# Side chain by side chain: a minibinder for a nitrite reductase subunit

The target is the small subunit of nitrite reductase (NADH) from Actinomycetes.

Target sequence: MTAVLNATPDTTSGTASPTDLASSRAADPTWVAVCAATDLLPERPVAALVGAQQVAIVRTHDGQLHAVGNRDPFSGAYVLSRGIVGSVGEVPVLISPMFKQAFDLRTGQCLETSGVAVPTYAVRCDGGVVSIALGDRS

Starting minibinder: RLLSFEEEFKFQIKNAENYLSVILFVFAVLSAYPKKSERKELRKLFKKNGLPFSKEKLDKLFELGDELDNGKISREEFIKKVEELFSQ

Predicted structure:
């Protein structure tokens, strides 16, 4: 599972530490295993069910993992996982297939329209397994 | 776990706020499959799952999509025309 683990070897899996991007100031989140790291090809989003939420999971070309809600807020269609991964400057984005709005993969914010965002979710890869934290991180 | 296409489709139907969002889902999915044989197979799957979109309506939907992409109609005009097309 070597090629698909590049974003995960440095995770602090199993501990709530300052380096964990999902802050543990509240309760520790429940992690849901969703797929093998090898299921995630660079720049090819996939759709997953995490609790009751449909989530798009993205591995960017640099190997980082991102998870955002799969619902396009401009159409109500659960299709962001069918979009195109790209960047605007240094900002990694997911471009909706519907009306081509770009969403910041780190924050969920729509770059075109202020005040519009999709939820984001913490993602980790531990032992070749990709897991998503329940609950909107943003 | 990862979702199959049919599971994504069923989720859309179950969670759709309105019929328009289902039609836009169908448009987005079919736009990724430019070959007629692939679109034909997807249309069969839509019929199996309660969305019997005719080939005629889907062809017209893609014509509207082309007009939107070419700038001949606005996003708002596209949505209005899609609603009219499927209001039967």
């Amino acid at each position: 599972m070597t090629a698909v683990l590049n974003a995960t070897p440095d995770t602090t899996s199993g501990t709530a530490s300052p380096t964990d991007l999902a802050s543990s100031r509240a309760a520790d989140p429940t992690w849901v295993a969703v797929c093998a790291a090898t299921d995630l090809l660079p720049e090819r989003p996939v759709a997953a069910l995490v609790g009751a939420q449909q989530v798009a999971i993205v591995r960017t070309h640099d190997g980082q993992l991102h998870a955002v809600g799969n619902r396009d807020p401009f159409s109500g269609a659960y299709v962001l996982s069918r979009g195109i991964v790209g960047s605007v400057g240094e900002v990694p984005v997911l471009i909706s297939p519907m009306f081509k709005q770009a969403f910041d993969l780190r924050t969920g914010q729509c770059l075109e329209t202020s005040g519009v965002a999709v939820p984001t979710y913490a993602v980790r890869c531990d032992g070749g397994v990709v897991s998503i934290a329940l609950g909107d991180r943003s | 776990r990862l979702l199959s296409f049919e599971e994504e489709f069923k989720f859309q139907i179950k969670n759709a706020e309105n019929y328009l969002s289902v039609i836009l889902f169908v448009f987005a999915v079919l736009s990724a499959y430019p070959k007629k044989s692939e679109r034909k197979e997807l249309r069969k799957l839509f019929k199996k799952n309660g969305l019997p979109f005719s080939k005629e309506k889907l062809d017209k939907l893609f014509e509207l999509g082309d007009e939107l992409d070419n700038g001949k109609i606005s996003r708002e005009e596209f949505i209005k025309k899609v609603e009219e097309l499927f209001s039967q």

All structures and binding changes here are computational predictions, not laboratory observations.

## Helices 1 and 2 against the target's loops

The first mutant is Q12E, in binder helix 1, where the glutamine hydrogen-bonds to the backbone of target G76 and Y78. What Q12E does, basically, is cut predicted binding sharply. The glutamate rests on target A77 and keeps the Y78 bond, but the G76 bond goes, as does packing by binder N15, S21 and F25. A likely reason is that glutamate, unlike glutamine, cannot donate a hydrogen bond to a backbone carbonyl.

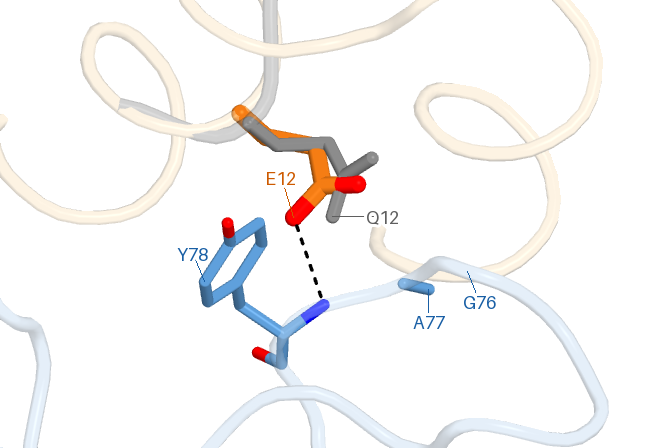
Q12E beside target G76, A77 and Y78, with the old side chain gray, the new one orange and target residues blue. Dashes in these pictures mark polar contacts in a single prediction; only those that persist from model to model count as bonds in the text.

L24R+A28V changes helix 2, where L24 touches target S75 and M98, and A28 touches target V79 and P97. The pair renders the binder less potent in the prediction. R24 adds a backbone hydrogen bond to target S75 and reaches F99, while V28 adds target R82 and M98. Binder Q12, F25 and L68 lose contacts, however. A charge may be unwelcome beside the greasy M98 and F99.

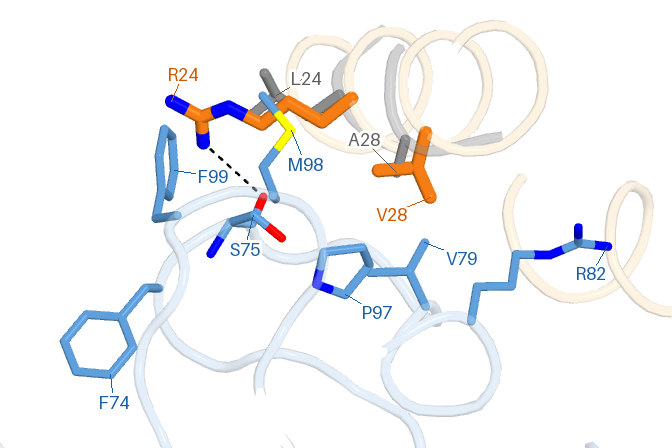
L24R+A28V among target S75, V79, R82, P97, M98 and F99.

F9I replaces a helix 1 residue that has no lasting contact with the target. The way I see it, F9I is a gain for predicted binding, and it becomes the parent sequence. I9 makes no lasting contact either, and binder V29 leaves target R82, so the contacts do not explain the gain.

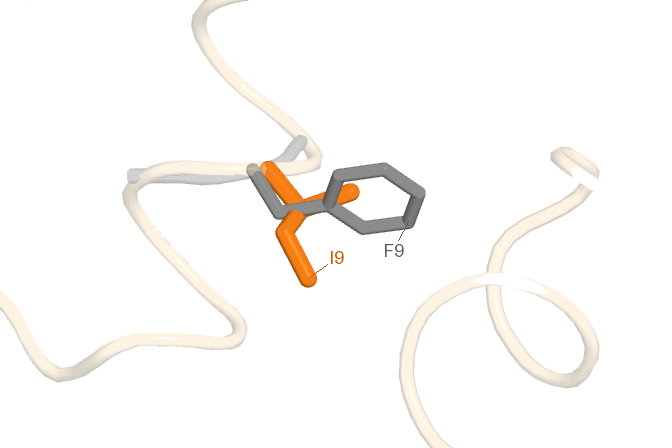
F9I, with no target residue near enough to draw.

E8H+N15I alters E8, which lies against target A47 and forms a salt bridge with R82, and N15, which touches target Y78. In this model, the pair appears to leave the binder much worse at binding. The mutant cannot be placed reliably on the target, so its contacts are unknown. Removing the negative charge opposite R82 is a plausible cause.

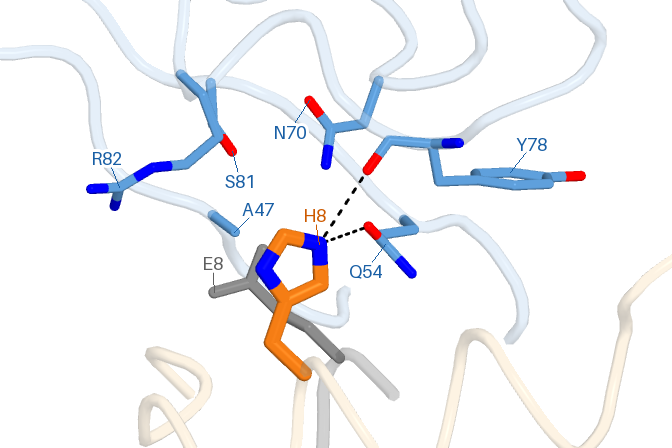
E8H near target A47, Y78 and R82.

E8Y+N15S replaces the same partners of target A47, R82 and Y78. Its basic effect is a steep drop in predicted binding. Y8 spreads over target A47, Q54, Y78 and R82 and bonds to the Y78 backbone, while S15 still touches Y78. The extra packing apparently cannot replace the salt bridge, though position 15 changes in both mutants and may share the blame.

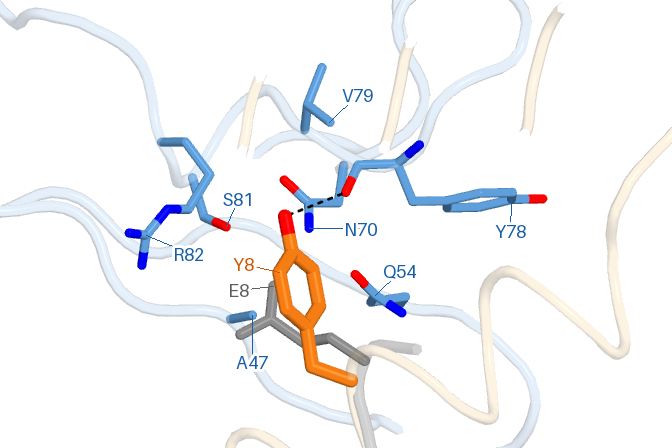
E8Y near target A47, Q54, Y78 and R82.

## The N-terminal tail and the helical face

L2Y sits in the binder's tail, where the leucine nestles against target C35, D39 and V46. It is predicted to render the binder far less potent. Y2 keeps those neighbors and adds a backbone bond to target V34, but binder L3 loses target A48 and Q54, and binder F11 loses target Y78. The larger ring may push its neighbors out of position.

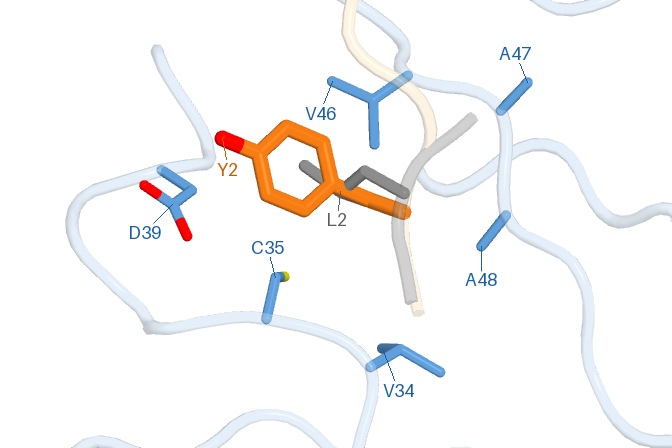
L2Y beside target V34, C35, D39 and V46.

L24V+Y33H shortens the leucine on target S75 and M98 and replaces a loop tyrosine that hydrogen-bonds to target R82. I read the prediction as a heavy loss for binding. V24 keeps its partners and adds target A77, while H33 has no stable contact. Valine's shorter reach, its poorer fit in helices or the missing bond could each contribute.

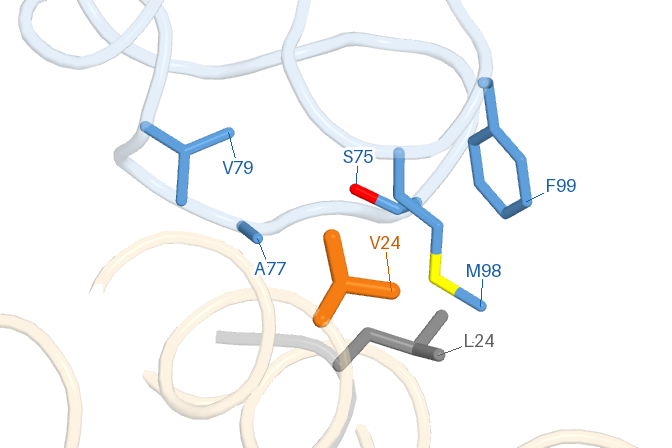
L24V near target S75, A77 and M98.

F5D+A28W changes F5, which leans on target R82 from helix 1, and A28, which here touches target V79, P97 and M98. In this model, the binder appears to end up far worse at binding. D5 forms a salt bridge with R82, and W28 trades V79 for R82, but binder F27, Y33 and L68 lose contacts. Tryptophan may be too bulky here, although its effect cannot be separated from F5D.

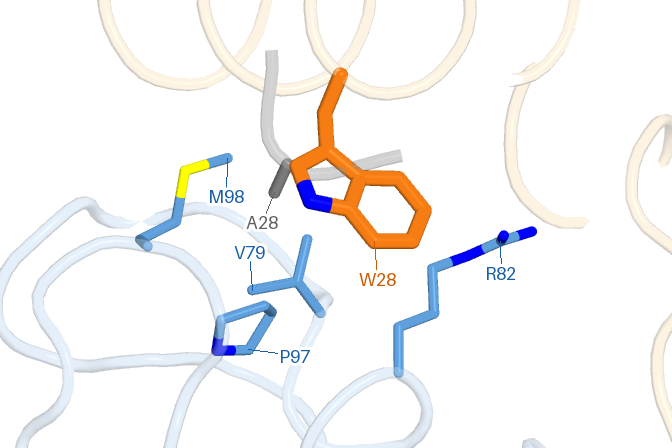
A28W among target V79, R82, P97 and M98.

F27V removes a helix 2 ring that rests on target M98. What it does is greatly reduce computed binding. V27 still touches M98, but binder Q12 loses its bond to target G76. Aromatic rings pair well with methionine, and valine probably covers it less fully.

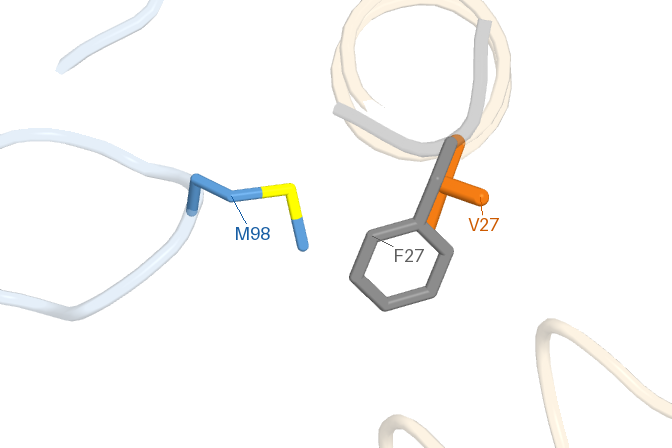
F27V beside target M98.

S21T+L24D alters the helix 2 serine on target G76 and the leucine on target S75 and M98. These substitutions render the modelled binder much less potent. T21 has no persistent contact, and D24 only grazes M98. A short, charged side chain seems badly suited to this nonpolar patch, and threonine's extra methyl may also hurt.

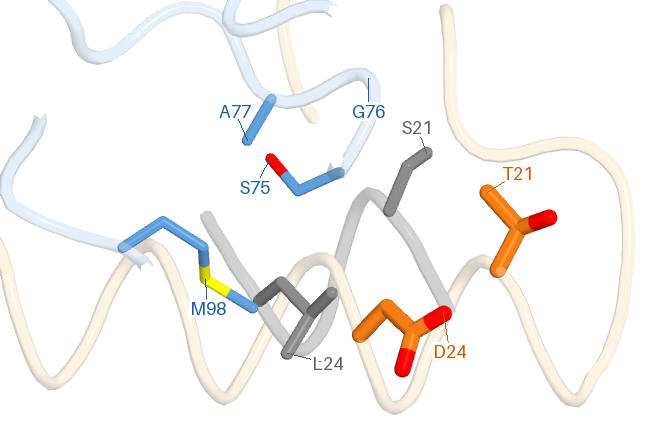
S21T+L24D near target S75, G76, A77 and M98.

A28S+D69A changes the alanine on target V79, P97 and M98, plus a helix 4 aspartate with no regular target partner. As I see it, this is a non-event for predicted binding, and the parent sequence stays. S28 keeps only V79, and A69 remains out of contact. A small polar residue seems tolerable at position 28.

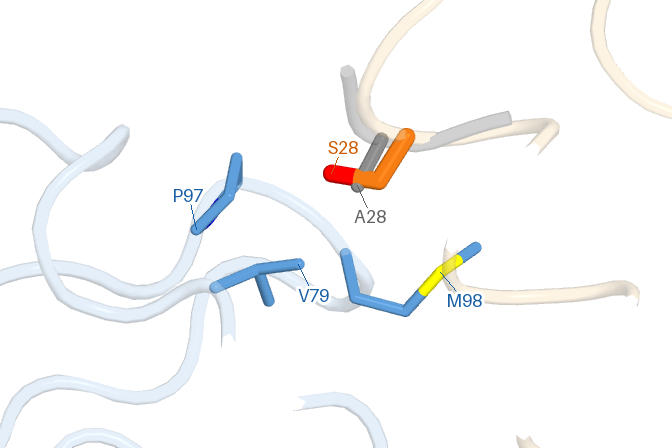
A28S near target V79, P97 and M98.

## Along the target's strands

L3Y replaces a tail leucine that pairs its backbone with target A47 and lies across A47, A48, L49 and Q54. In this model, L3Y appears to leave the binder much worse at binding. Y3 retains all those contacts, yet binder Q12 and S21 lose target G76, and binder N15 loses target Y78. Accommodating the ring may shift the helices.

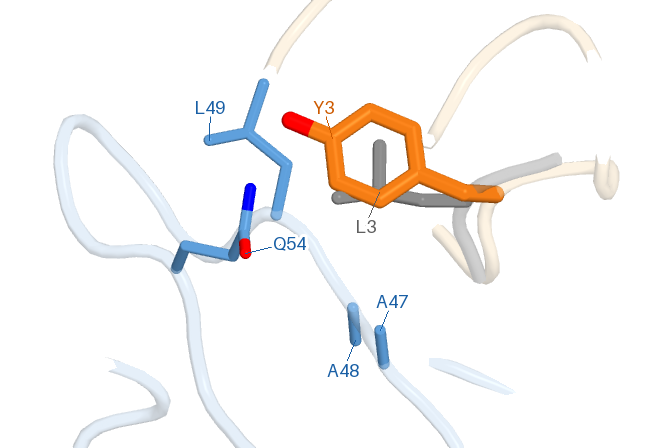
L3Y against target A47, A48, L49 and Q54.

F11V shrinks the helix 1 residue that spans target L49, Q54 and Y78. What F11V does, basically, is reduce predicted binding. V11 merely brushes Q54, and binder Q12, A28 and Y33 also lose contacts. Valine is probably too short to bridge the target's strands and its Y78 loop.

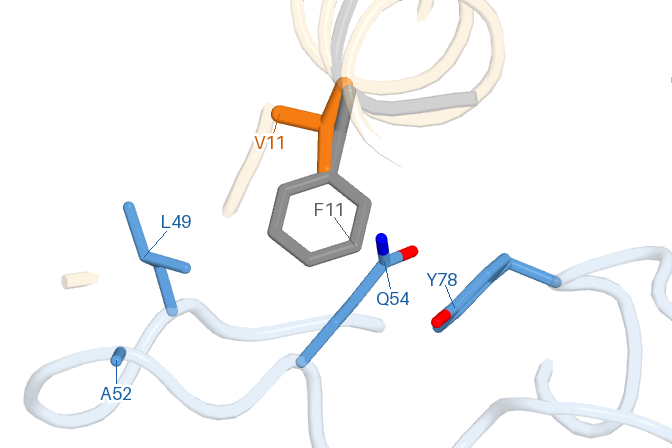
F11V near target L49, Q54 and Y78.

L2I+F5I changes the leucine on target C35, D39 and V46 and the phenylalanine on target R82. The pair is predicted to render the binder more potent, and both substitutions join F9I in the parent sequence. I2 keeps the same partners, I5 hardly reaches R82, and binder V29 now settles against that arginine. Isoleucine's branching may suit the tail's strand-like pairing, but either substitution could be responsible.

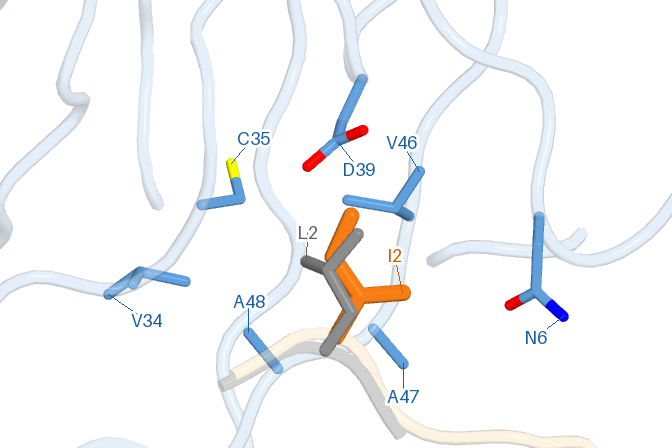
L2I beside target C35, D39 and V46.

## Helix 2 and its flanking loops

A28V+A32S replaces A28, which in this parent touches only target V79, and A32, which has no consistent contact. To my eye, the prediction is a gain for binding, and both are carried forward. V28 reaches target V79, R82, P97 and M98, while S32 skims R82. Binder L24 also gains target F99, and binder F78 gains target M98. Valine plausibly fills spare room, which would point to arginine as the problem in L24R+A28V, but A28V is never tested alone.

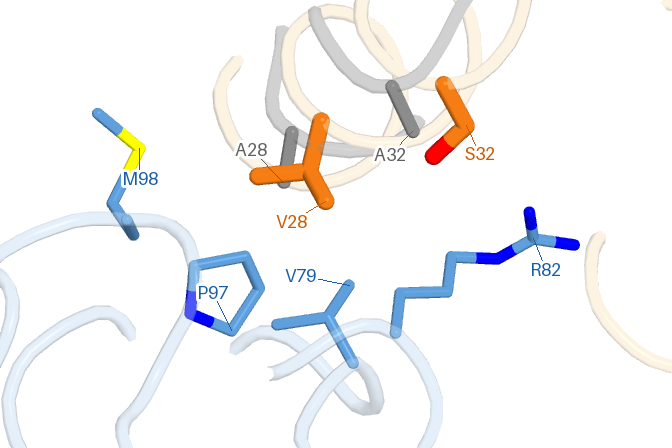
A28V+A32S among target V79, R82, P97 and M98.

E17Q+F25W changes a loop glutamate salt-bridged to target R71 and a helix 2 phenylalanine on target V79. The model suggests a binder that is worse at binding. Q17 loses the bridge and W25 finds no new partner, while binder Q12 and N15 let go of the target's G76–Y78 stretch. Lost charge, added bulk or both could account for this.

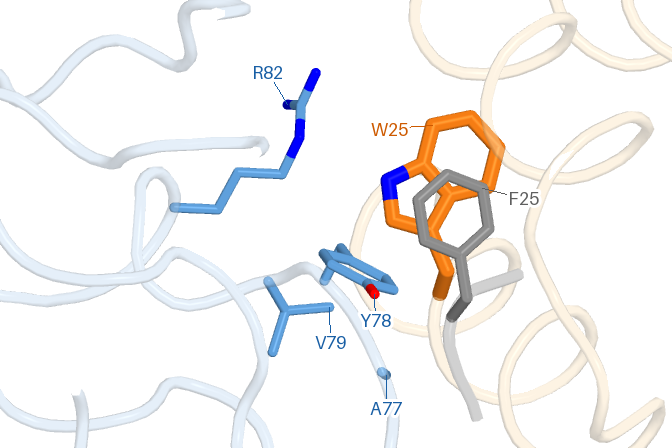
F25W near target A77, Y78, V79 and R82.

L24F+Y33F alters the leucine on target S75, M98 and F99 and the tyrosine that now only grazes target R82. Basically, the pair leaves predicted binding about as it was, and the parent sequence is kept. Both phenylalanines make the same contacts as the residues they replace, suggesting that position 24 accepts a larger nonpolar side chain and that this parent does not need the Y33 hydroxyl.

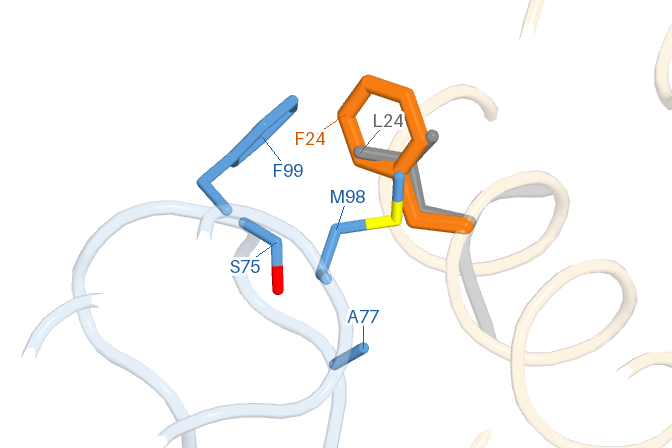
L24F beside target S75, M98 and F99.

## The whole interface

The best design is F9I+L2I+F5I+A28V+A32S, which has a confidently modelled interface and is predicted to bind far better than the start.

Final sequence: RILSIEEEIKFQIKNAENYLSVILFVFVVLSSYPKKSERKELRKLFKKNGLPFSKEKLDKLFELGDELDNGKISREEFIKKVEELFSQ

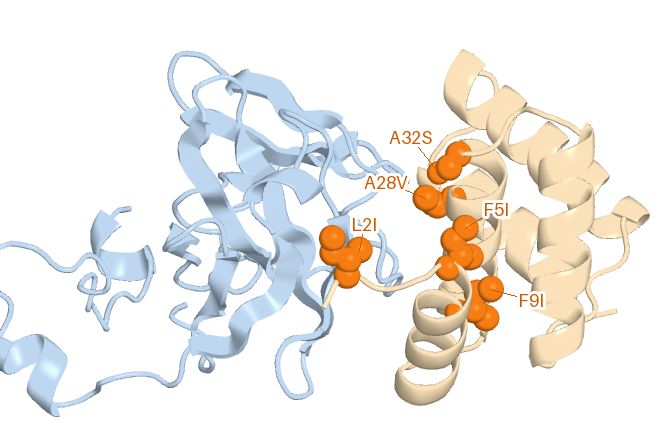
The final complex, with the target pale blue, the binder pale orange and side chains that differ from the start as orange spheres.

Along the target's strands, the predictions favor aliphatic side chains at binder positions 2 and 3, with the tail's backbone paired to target A47 and L49. Tyrosine fares poorly at either position, whereas binder position 11 does better with phenylalanine than with valine.

Against the target's loops, they favor keeping binder Q12 for its hydrogen bonds to the backbone of target G76 and Y78. Acidic residues at binder positions 8 and 17, facing target R82 and R71, also look worth keeping, though that evidence comes from double mutants.

Around target V79, P97, M98 and F99, they favor nonpolar cover from the binder: leucine or phenylalanine at 24, phenylalanine at 27 and a compact residue such as valine at 28. Mutants with a charge or valine at 24, valine at 27 or tryptophan at 28 all have weaker predicted binding. Throughout, the predictions argue against adding a local contact at the cost of dislodging its neighbors.